Target, a bacterial DUF2188 domain-containing protein: MEIVEIHSRDFWFKIVEFLQQNWALINVDESHKATIYFISDTSKVFDKITYSSKDEARNALRRNGFRRFAEDKEAQKFIDPPRPPYKIGNHPNGPRSSSGKFWLS

Starting nanobody: DVQLVESGGGVVQPGGSLRLSCVASGYTFSKLRLGWYRQAPGKEREKVAHIISPRYIDYADSAKGRFTISRDESKNTVYLQMNSLRPEDTAAYYCRARVPSTGREYWGQGTLVTVSS

Predicted starting complex, target first:
Amino acid sequence: MEIVEIHSRDFWFKIVEFLQQNWALINVDESHKATIYFISDTSKVFDKITYSSKDEARNALRRNGFRRFAEDKEAQKFIDPPRPPYKIGNHPNGPRSSSGKFWLS
Amino acid sequence: DVQLVESGGGVVQPGGSLRLSCVASGYTFSKLRLGWYRQAPGKEREKVAHIISPRYIDYADSAKGRFTISRDESKNTVYLQMNSLRPEDTAAYYCRARVPSTGREYWGQGTLVTVSS
Repeated sequence: MEIVEIHSRDFWFKIVEFLQQNWALINVDESHKATIYFISDTSKVFDKITYSSKDEARNALRRNGFRRFAEDKEAQKFIDPPRPPYKIGNHPNGPRSSSGKFWLS
Repeated sequence: DVQLVESGGGVVQPGGSLRLSCVASGYTFSKLRLGWYRQAPGKEREKVAHIISPRYIDYADSAKGRFTISRDESKNTVYLQMNSLRPEDTAAYYCRARVPSTGREYWGQGTLVTVSS
């Protein structure tokens, strides 16, 4: 399993089917492009999408129903973010609407 | 291991109400993902409602507006309040729990709800 190095811990999350969470972290490279990494409850990186800036990535997350974990005190009582290491893998319940055809760019 | 014990089922007339209870033990209750499912004779088991917290609740279309899921942290109990019951709500109702970090799922033994005139 290949490990994905993600430095941010500013988690975003969305509740999906069967009370599971899709998590996201944004990584910004030296050219200011921002990659959203999508992470399962079991710390598997199952998708990614790159935007031209961090602001665009954050806007896309909000547009697609993701909430910022640091801003949600209720969620902090009931759910925990996935812990590293983050490894390439599949979502336990198959594909989710975190990317692809149903994602609102 | 998580143990789930349902209660509150019974026989009720159409239009009536019942409250189902599920007491959970064997894990930190606030960290459990909880739900109610049902299975009518000859049908597949189907979601009724899921709850993480009071703000994070999901209902099946058939339950919206009639059923309310809630949880009481002090009693380690998840409830399903069922109002305006109809004969098609007749089923065995099951409590379901999921531990997110491991993905393990647990089911109660079920409680029978019969809606008939």

The site combined a nonpolar patch (the target's Ile15, Phe18, Leu19, Phe78 and Ile79) with charged neighbors, including Asp41, Arg67, Asp72, Glu74 and Asp80. The nanobody approached mainly through CDR1 and CDR2, with its framework Arg71 and Glu73 resting on the target's Phe78. Numbering runs sequentially along each chain, without an antibody scheme. All structures were computed, and every statement about binding is a prediction from the modeled interface, not a measurement.

The first design carried K31D/L34M/P54R/Y56L. In CDR1, Lys31 had formed a salt bridge with the target's Asp80, and Leu34 had grazed Leu19. In CDR2, Pro54 had brushed the target's Glu74, while Tyr56 had packed on Phe13 and Ile15 and hydrogen-bonded to Arg67 and Asp72. The result was a predicted loss, with no reliable pose. Placing an acid beside Asp80 and removing the tyrosine's hydrogen bonds were both plausible causes.

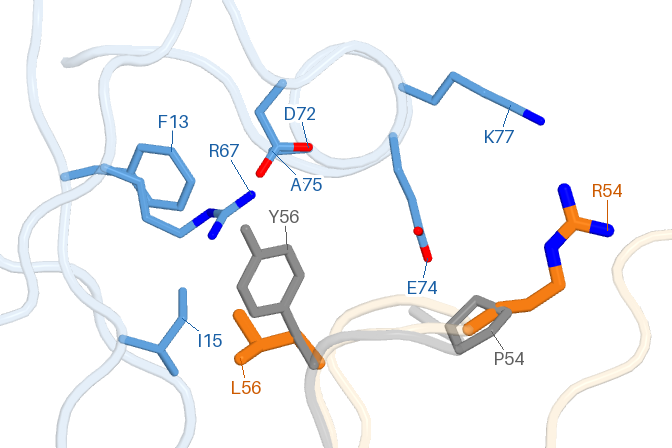
Y56L and P54R overlaid on the earlier pose near the target's Ile15, Arg67, Asp72 and Glu74, with old side chains gray, new ones orange and target residues blue. The close-ups each come from a single predicted structure, whose polar contacts are dashed; the text goes by what most predictions agree on, which may be fewer bonds.

R55P replaced a CDR2 arginine that lay near the target's like-charged Arg67 but made salt bridges with Asp72 and Glu74, plus a backbone hydrogen bond to Glu74. This design was expected to be a weaker binder, and it could not be placed confidently. Proline has neither a charge nor a backbone NH, so it probably gave up more than it relieved.

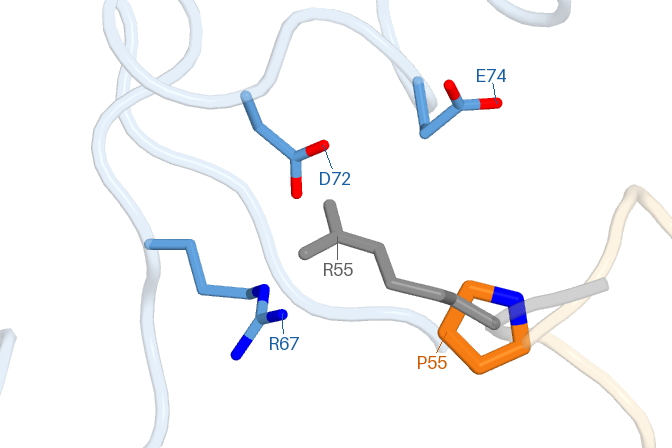
R55P beside the target's Arg67, Asp72 and Glu74.

Next came R33Q, in CDR1, where the arginine had packed on the target's Leu19 and Ile79 and hydrogen-bonded to the backbone of Phe78. A large predicted gain made this the working design. Gln33 hydrogen-bonded to the target's Asp41, and the binder's Ser30 and Asp58 reached the Lys77 backbone and Leu19, respectively, although some CDR2 contacts with Glu74 lapsed. A shorter, neutral side chain may have fitted this largely nonpolar patch better.

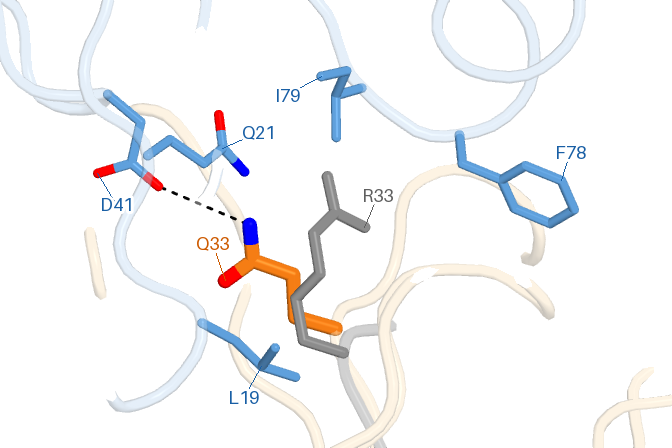
R33Q among the target's Leu19, Gln21, Asp41, Phe78 and Ile79.

I51L/I57T altered two CDR2 isoleucines that had only skimmed the target's Leu19. The predicted loss was large, and no dependable pose emerged. Such faint contacts did not explain it; the isoleucines may have supported the loop's shape.

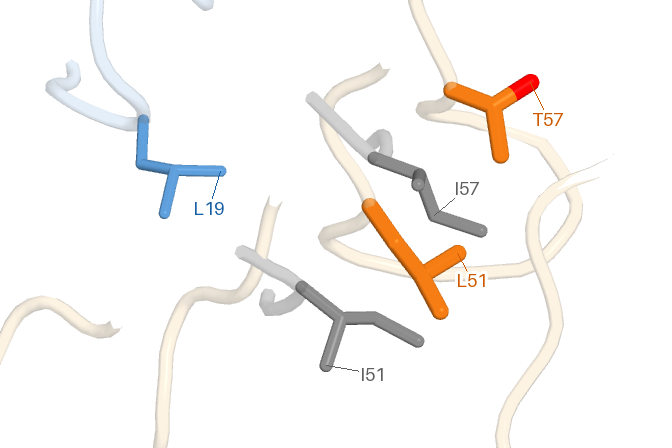
I51L and I57T near the target's Leu19.

S30Y/Y56D/D58W/S101E spanned all three loops. Ser30 had hydrogen-bonded to the target's Lys77 backbone, Tyr56 had packed on Ile15, Asp58 had packed on Leu19, and Ser101 had lain at the edge of Asp41 and Thr42. The design was expected to be a much weaker binder and lacked a credible pose. New acids facing Ile15 and Asp41 might have been to blame, as might the added aromatic bulk.

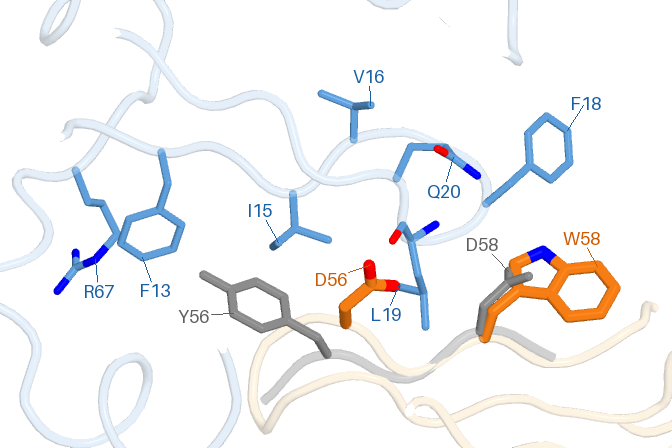
Y56D and D58W overlaid on the earlier pose, near the target's Ile15, Phe18 and Leu19.

In S53H/I57M, the serine had sat against the target's Phe78 and the isoleucine had scarcely reached Leu19. A large predicted loss followed, with the placement uncertain. Histidine may have crowded the serine's niche, though the methionine could also have contributed.

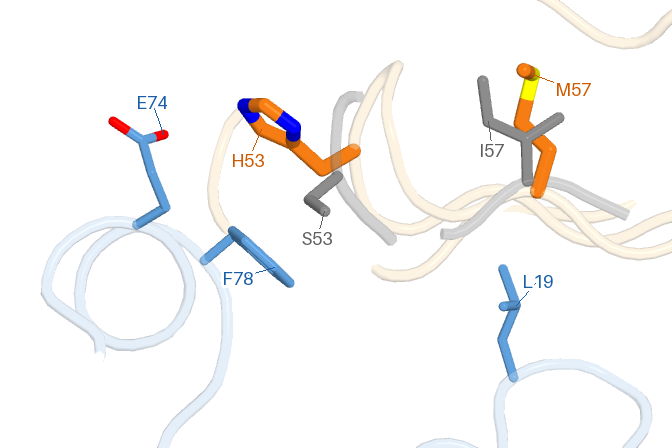
S53H and I57M with the target's Leu19, Glu74 and Phe78.

R55I returned to the arginine bridging the target's Asp72 and Glu74. It was expected to bind far more weakly, and the model found no convincing arrangement. A hydrocarbon side chain presumably left both acids without their partner.

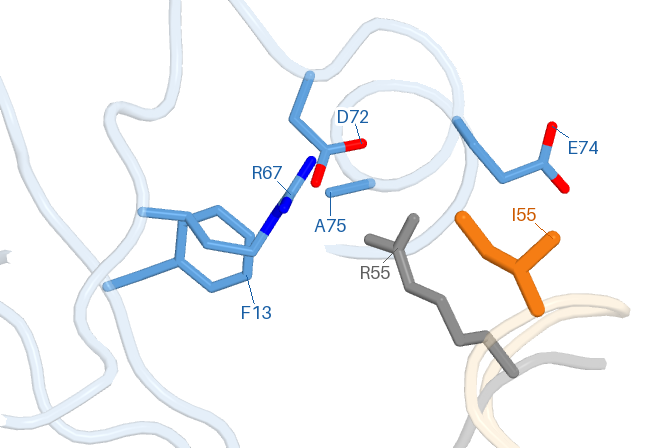
R55I facing the target's Arg67, Asp72 and Glu74.

I51L/R55K exchanged the same arginine for lysine and again altered the isoleucine bordering the target's Leu19. This too was a large predicted loss without a settled pose. Lysine kept the charge but perhaps could not span two acids as arginine's broad guanidinium group did. Because I51L came along, that remained unproven.

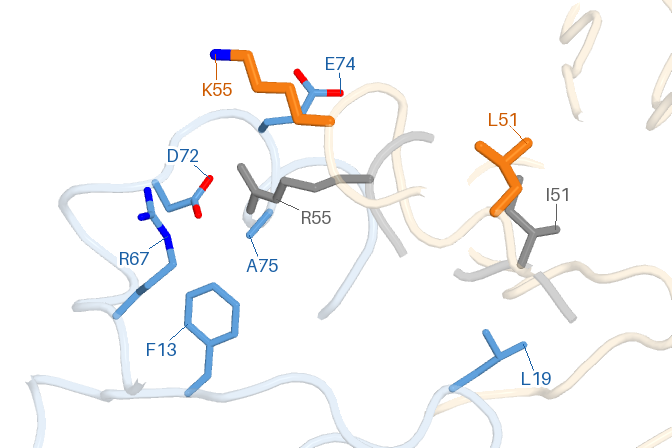
R55K and I51L with the target's Leu19, Asp72 and Glu74.

S30P/R98A removed the serine's hydrogen bond to the target's Lys77 backbone and a CDR3 salt bridge, by then present, between Arg98 and the target's Asp41. Expected to be a stronger binder, it became the working design. Pro30 made little contact, but Ala98 packed on the target's Phe18 and Leu19. The binder's Gln33 now packed on Phe18 and hydrogen-bonded to Gln21 and the Leu19 backbone, while its Ile52 and Asp58 stopped packing on Leu19. Removing a long side chain may have let the target's loop settle closer, though neither substitution was tested alone.

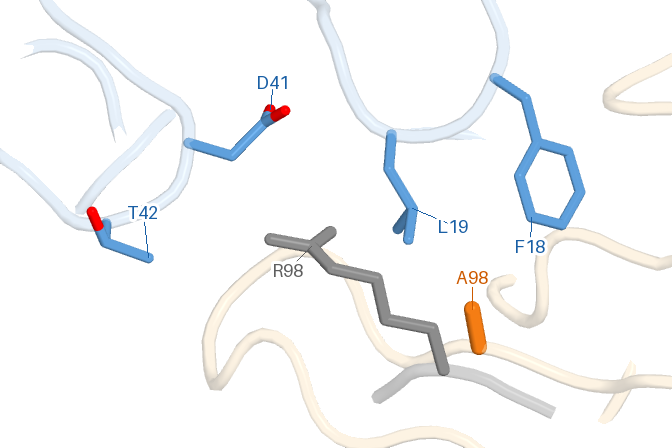
R98A near the target's Phe18, Leu19 and Asp41.

P30V/I51Q/S53I/S101G followed. Ser53 had packed on the target's Glu74 and Phe78 and hydrogen-bonded to Glu74; Pro30, Ile51 and Ser101 had only brushed Phe78, Phe18 and Asp41, respectively. The outcome was a large predicted loss. Val30 and Ile53 both packed on the target's Phe78, and Ile53 also on Ile15, while Gln51 and Gly101 contributed little. However, the serine's hydrogen bond vanished, and the binder's Lys31 lost its packing on Lys77 and its bond to the Ile79 backbone. The new contacts apparently could not replace these anchors.

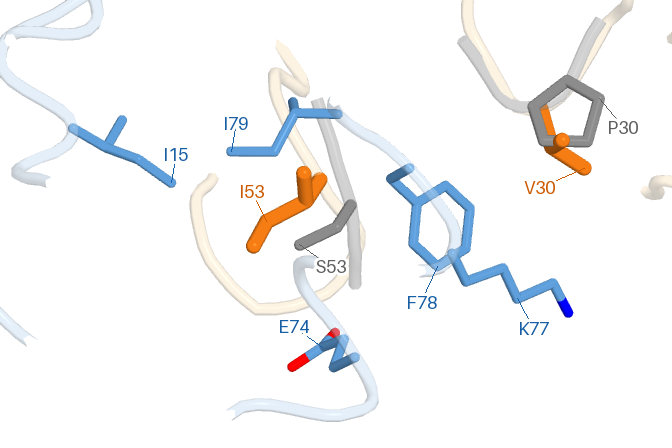
S53I and P30V near the target's Ile15, Glu74, Lys77 and Phe78.

L34Y/I52N/R96G/T102I changed Arg96 in CDR3, which had packed on the target's Phe18, and three residues with only glancing contacts: Leu34 at Phe18, Ile52 across the nonpolar patch, and Thr102 at Thr42. The design was expected to be a far weaker binder and had no trustworthy pose. Glycine and asparagine probably covered Phe18 poorly, but the four effects could not be separated.

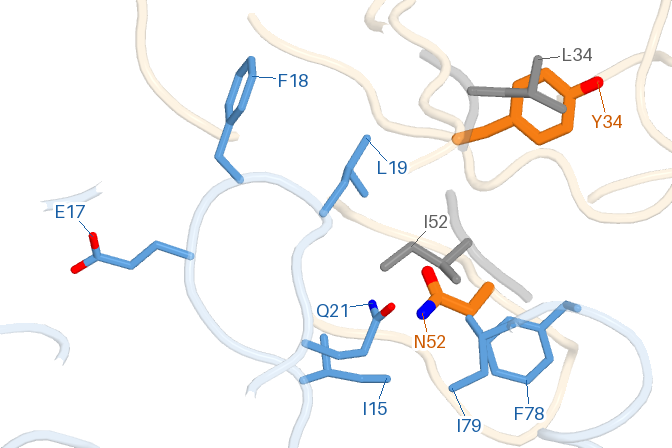
I52N and L34Y around the target's Phe18, Leu19 and Phe78.

A98Y enlarged the alanine lying against the target's Phe18 and Leu19. The predicted loss was large. Tyr98 merely grazed the target's Asp41, the binder's Gln33 and His50 lost their packing on Phe18, and Gln33 lost its bond to Gln21. The binder's Ile52 and Asp58 returned to Leu19, as they had lain with Arg98, suggesting that bulk here prevented the closer fit.

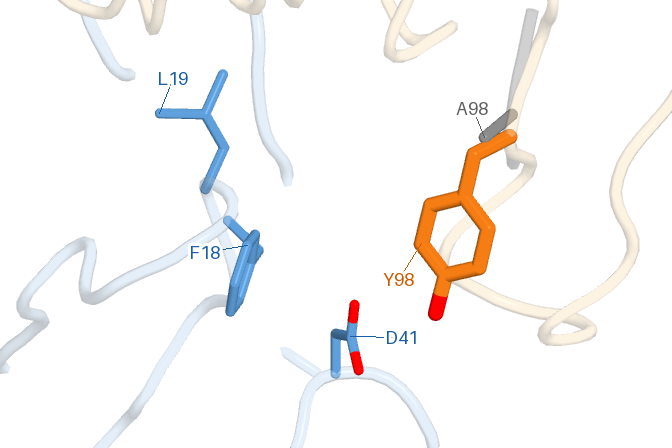
A98Y with the target's Phe18, Leu19 and Asp41.

T102V swapped a hydroxyl for a methyl on a CDR3 residue that had hardly met the target's Thr42. It was expected to be a much weaker binder. Val102 made no consistent target contact, and the contacts offered no explanation.

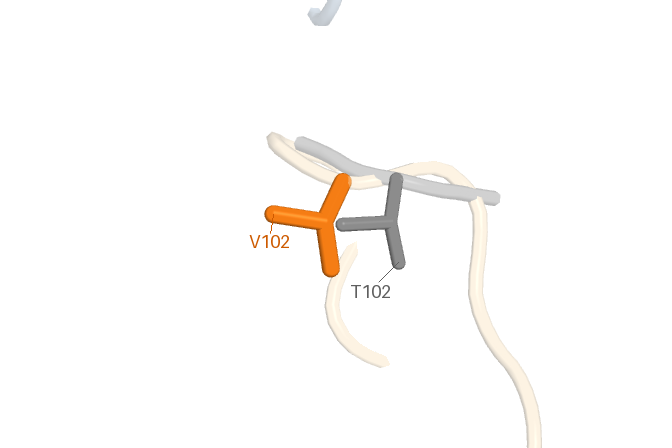
T102V, with no target residue close enough to be drawn.

In H50K/I52A/P100E/S101D, His50 had packed on the target's Phe18 and Pro100 on Leu19 and Asp41, whereas Ile52 and Ser101 had made marginal contacts. This brought a large predicted loss and no secure pose. Two acids near the target's Asp41 likely repelled it, and packing around Phe18 may also have suffered.

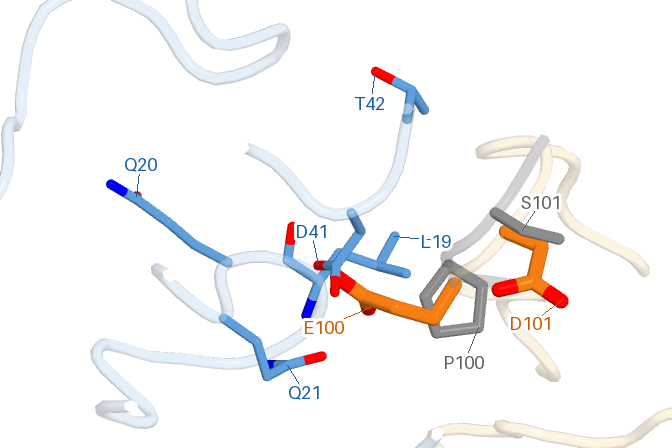
P100E and S101D overlaid on the earlier pose, near the target's Leu19, Asp41 and Thr42.

P54L/S101Y replaced a proline resting on the target's Phe78 and the serine bordering Asp41 and Thr42. Far weaker binding was expected, and the pose was unresolved. Losing proline's rigidity may have loosened CDR2, or tyrosine may have fitted poorly in CDR3.

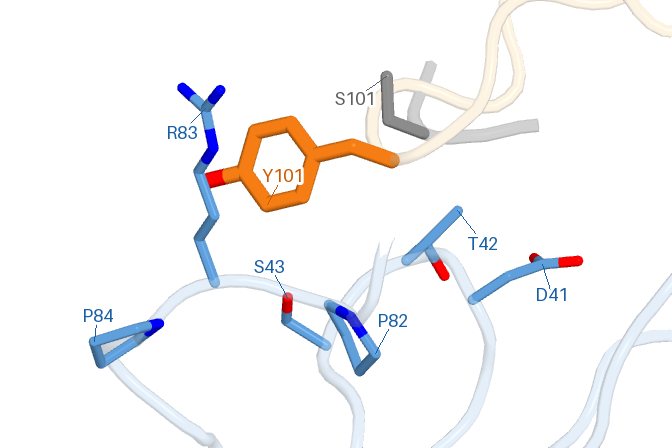
S101Y near the target's Asp41, Thr42 and Arg83.

P30N/Y56W/R96F/S101I involved two firm contacts, Tyr56 on the target's Ile15 and Arg96 on Phe18, and two faint ones, Pro30 by Lys77 and Phe78 and Ser101 by Asp41 and Thr42. It gave a predicted gain and became the working design. Asn30 hydrogen-bonded to the target's Lys77 backbone and packed on Phe78. Trp56 covered Ile15, Glu17 and Phe18, Phe96 covered Phe18 and Leu19, and Ile101 reached Asp80 and Arg83. The binder's Ile52 also settled on Phe18, while its Ala98 left Phe18 and its Pro100 left Leu19. Fuller burial of the nonpolar patch plausibly helped, but the credit belonged to the set.

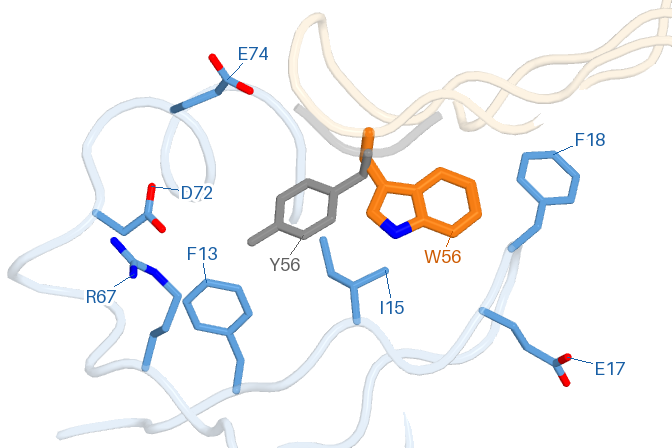
Y56W against the target's Ile15, Glu17 and Phe18.

L34N/I52L altered Leu34, which had barely reached the target's Phe18, and Ile52, which now packed on it. The predicted loss was large, with no reliable placement. Position 34 usually points into a nanobody's core, where asparagine would be unwelcome, and leucine's different branching may have disturbed the packing.

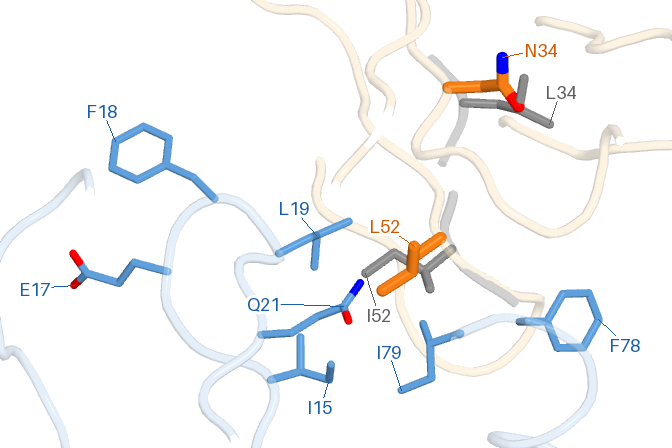
I52L and L34N near the target's Phe18, Leu19 and Ile79.

The best design overall carried S30N/R33Q/Y56W/R96F/R98A/S101I relative to the start. It had a confidently modeled interface and was expected to be a much stronger binder.

Final nanobody: DVQLVESGGGVVQPGGSLRLSCVASGYTFNKLQLGWYRQAPGKEREKVAHIISPRWIDYADSAKGRFTISRDESKNTVYLQMNSLRPEDTAAYYCFAAVPITGREYWGQGTLVTVSS

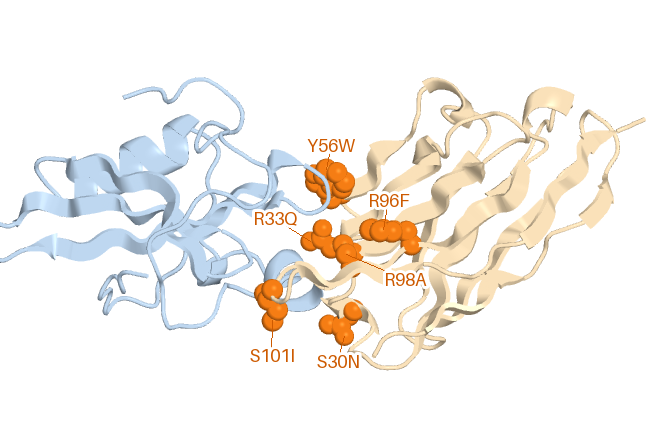
The final complex, with the target pale blue, the binder pale orange and side chains that differ from the start as orange spheres.

The predictions favored enclosing the target's Phe18 and Leu19 with aromatic and nonpolar side chains (the binder's His50, Ile52, Trp56 and Phe96), alongside a neutral hydrogen-bonding Gln33 and a small Ala98. On the target's helix, they favored Arg55 bridging Asp72 and Glu74, a compact Ser53 and Pro54 against Phe78, and Asn30 and Lys31 bonding to the backbone around Lys77, with Lys31 also pairing with Asp80. The clearest things to avoid were arginine at binder position 33, bulk at 98, and loss of Arg55. Less certainly, the predictions disfavored acids facing the target's Asp41 or Asp80 and changes to the binder's Leu34, Ile51 and Ile57. Even Thr102, which hardly touched the target, was best left alone.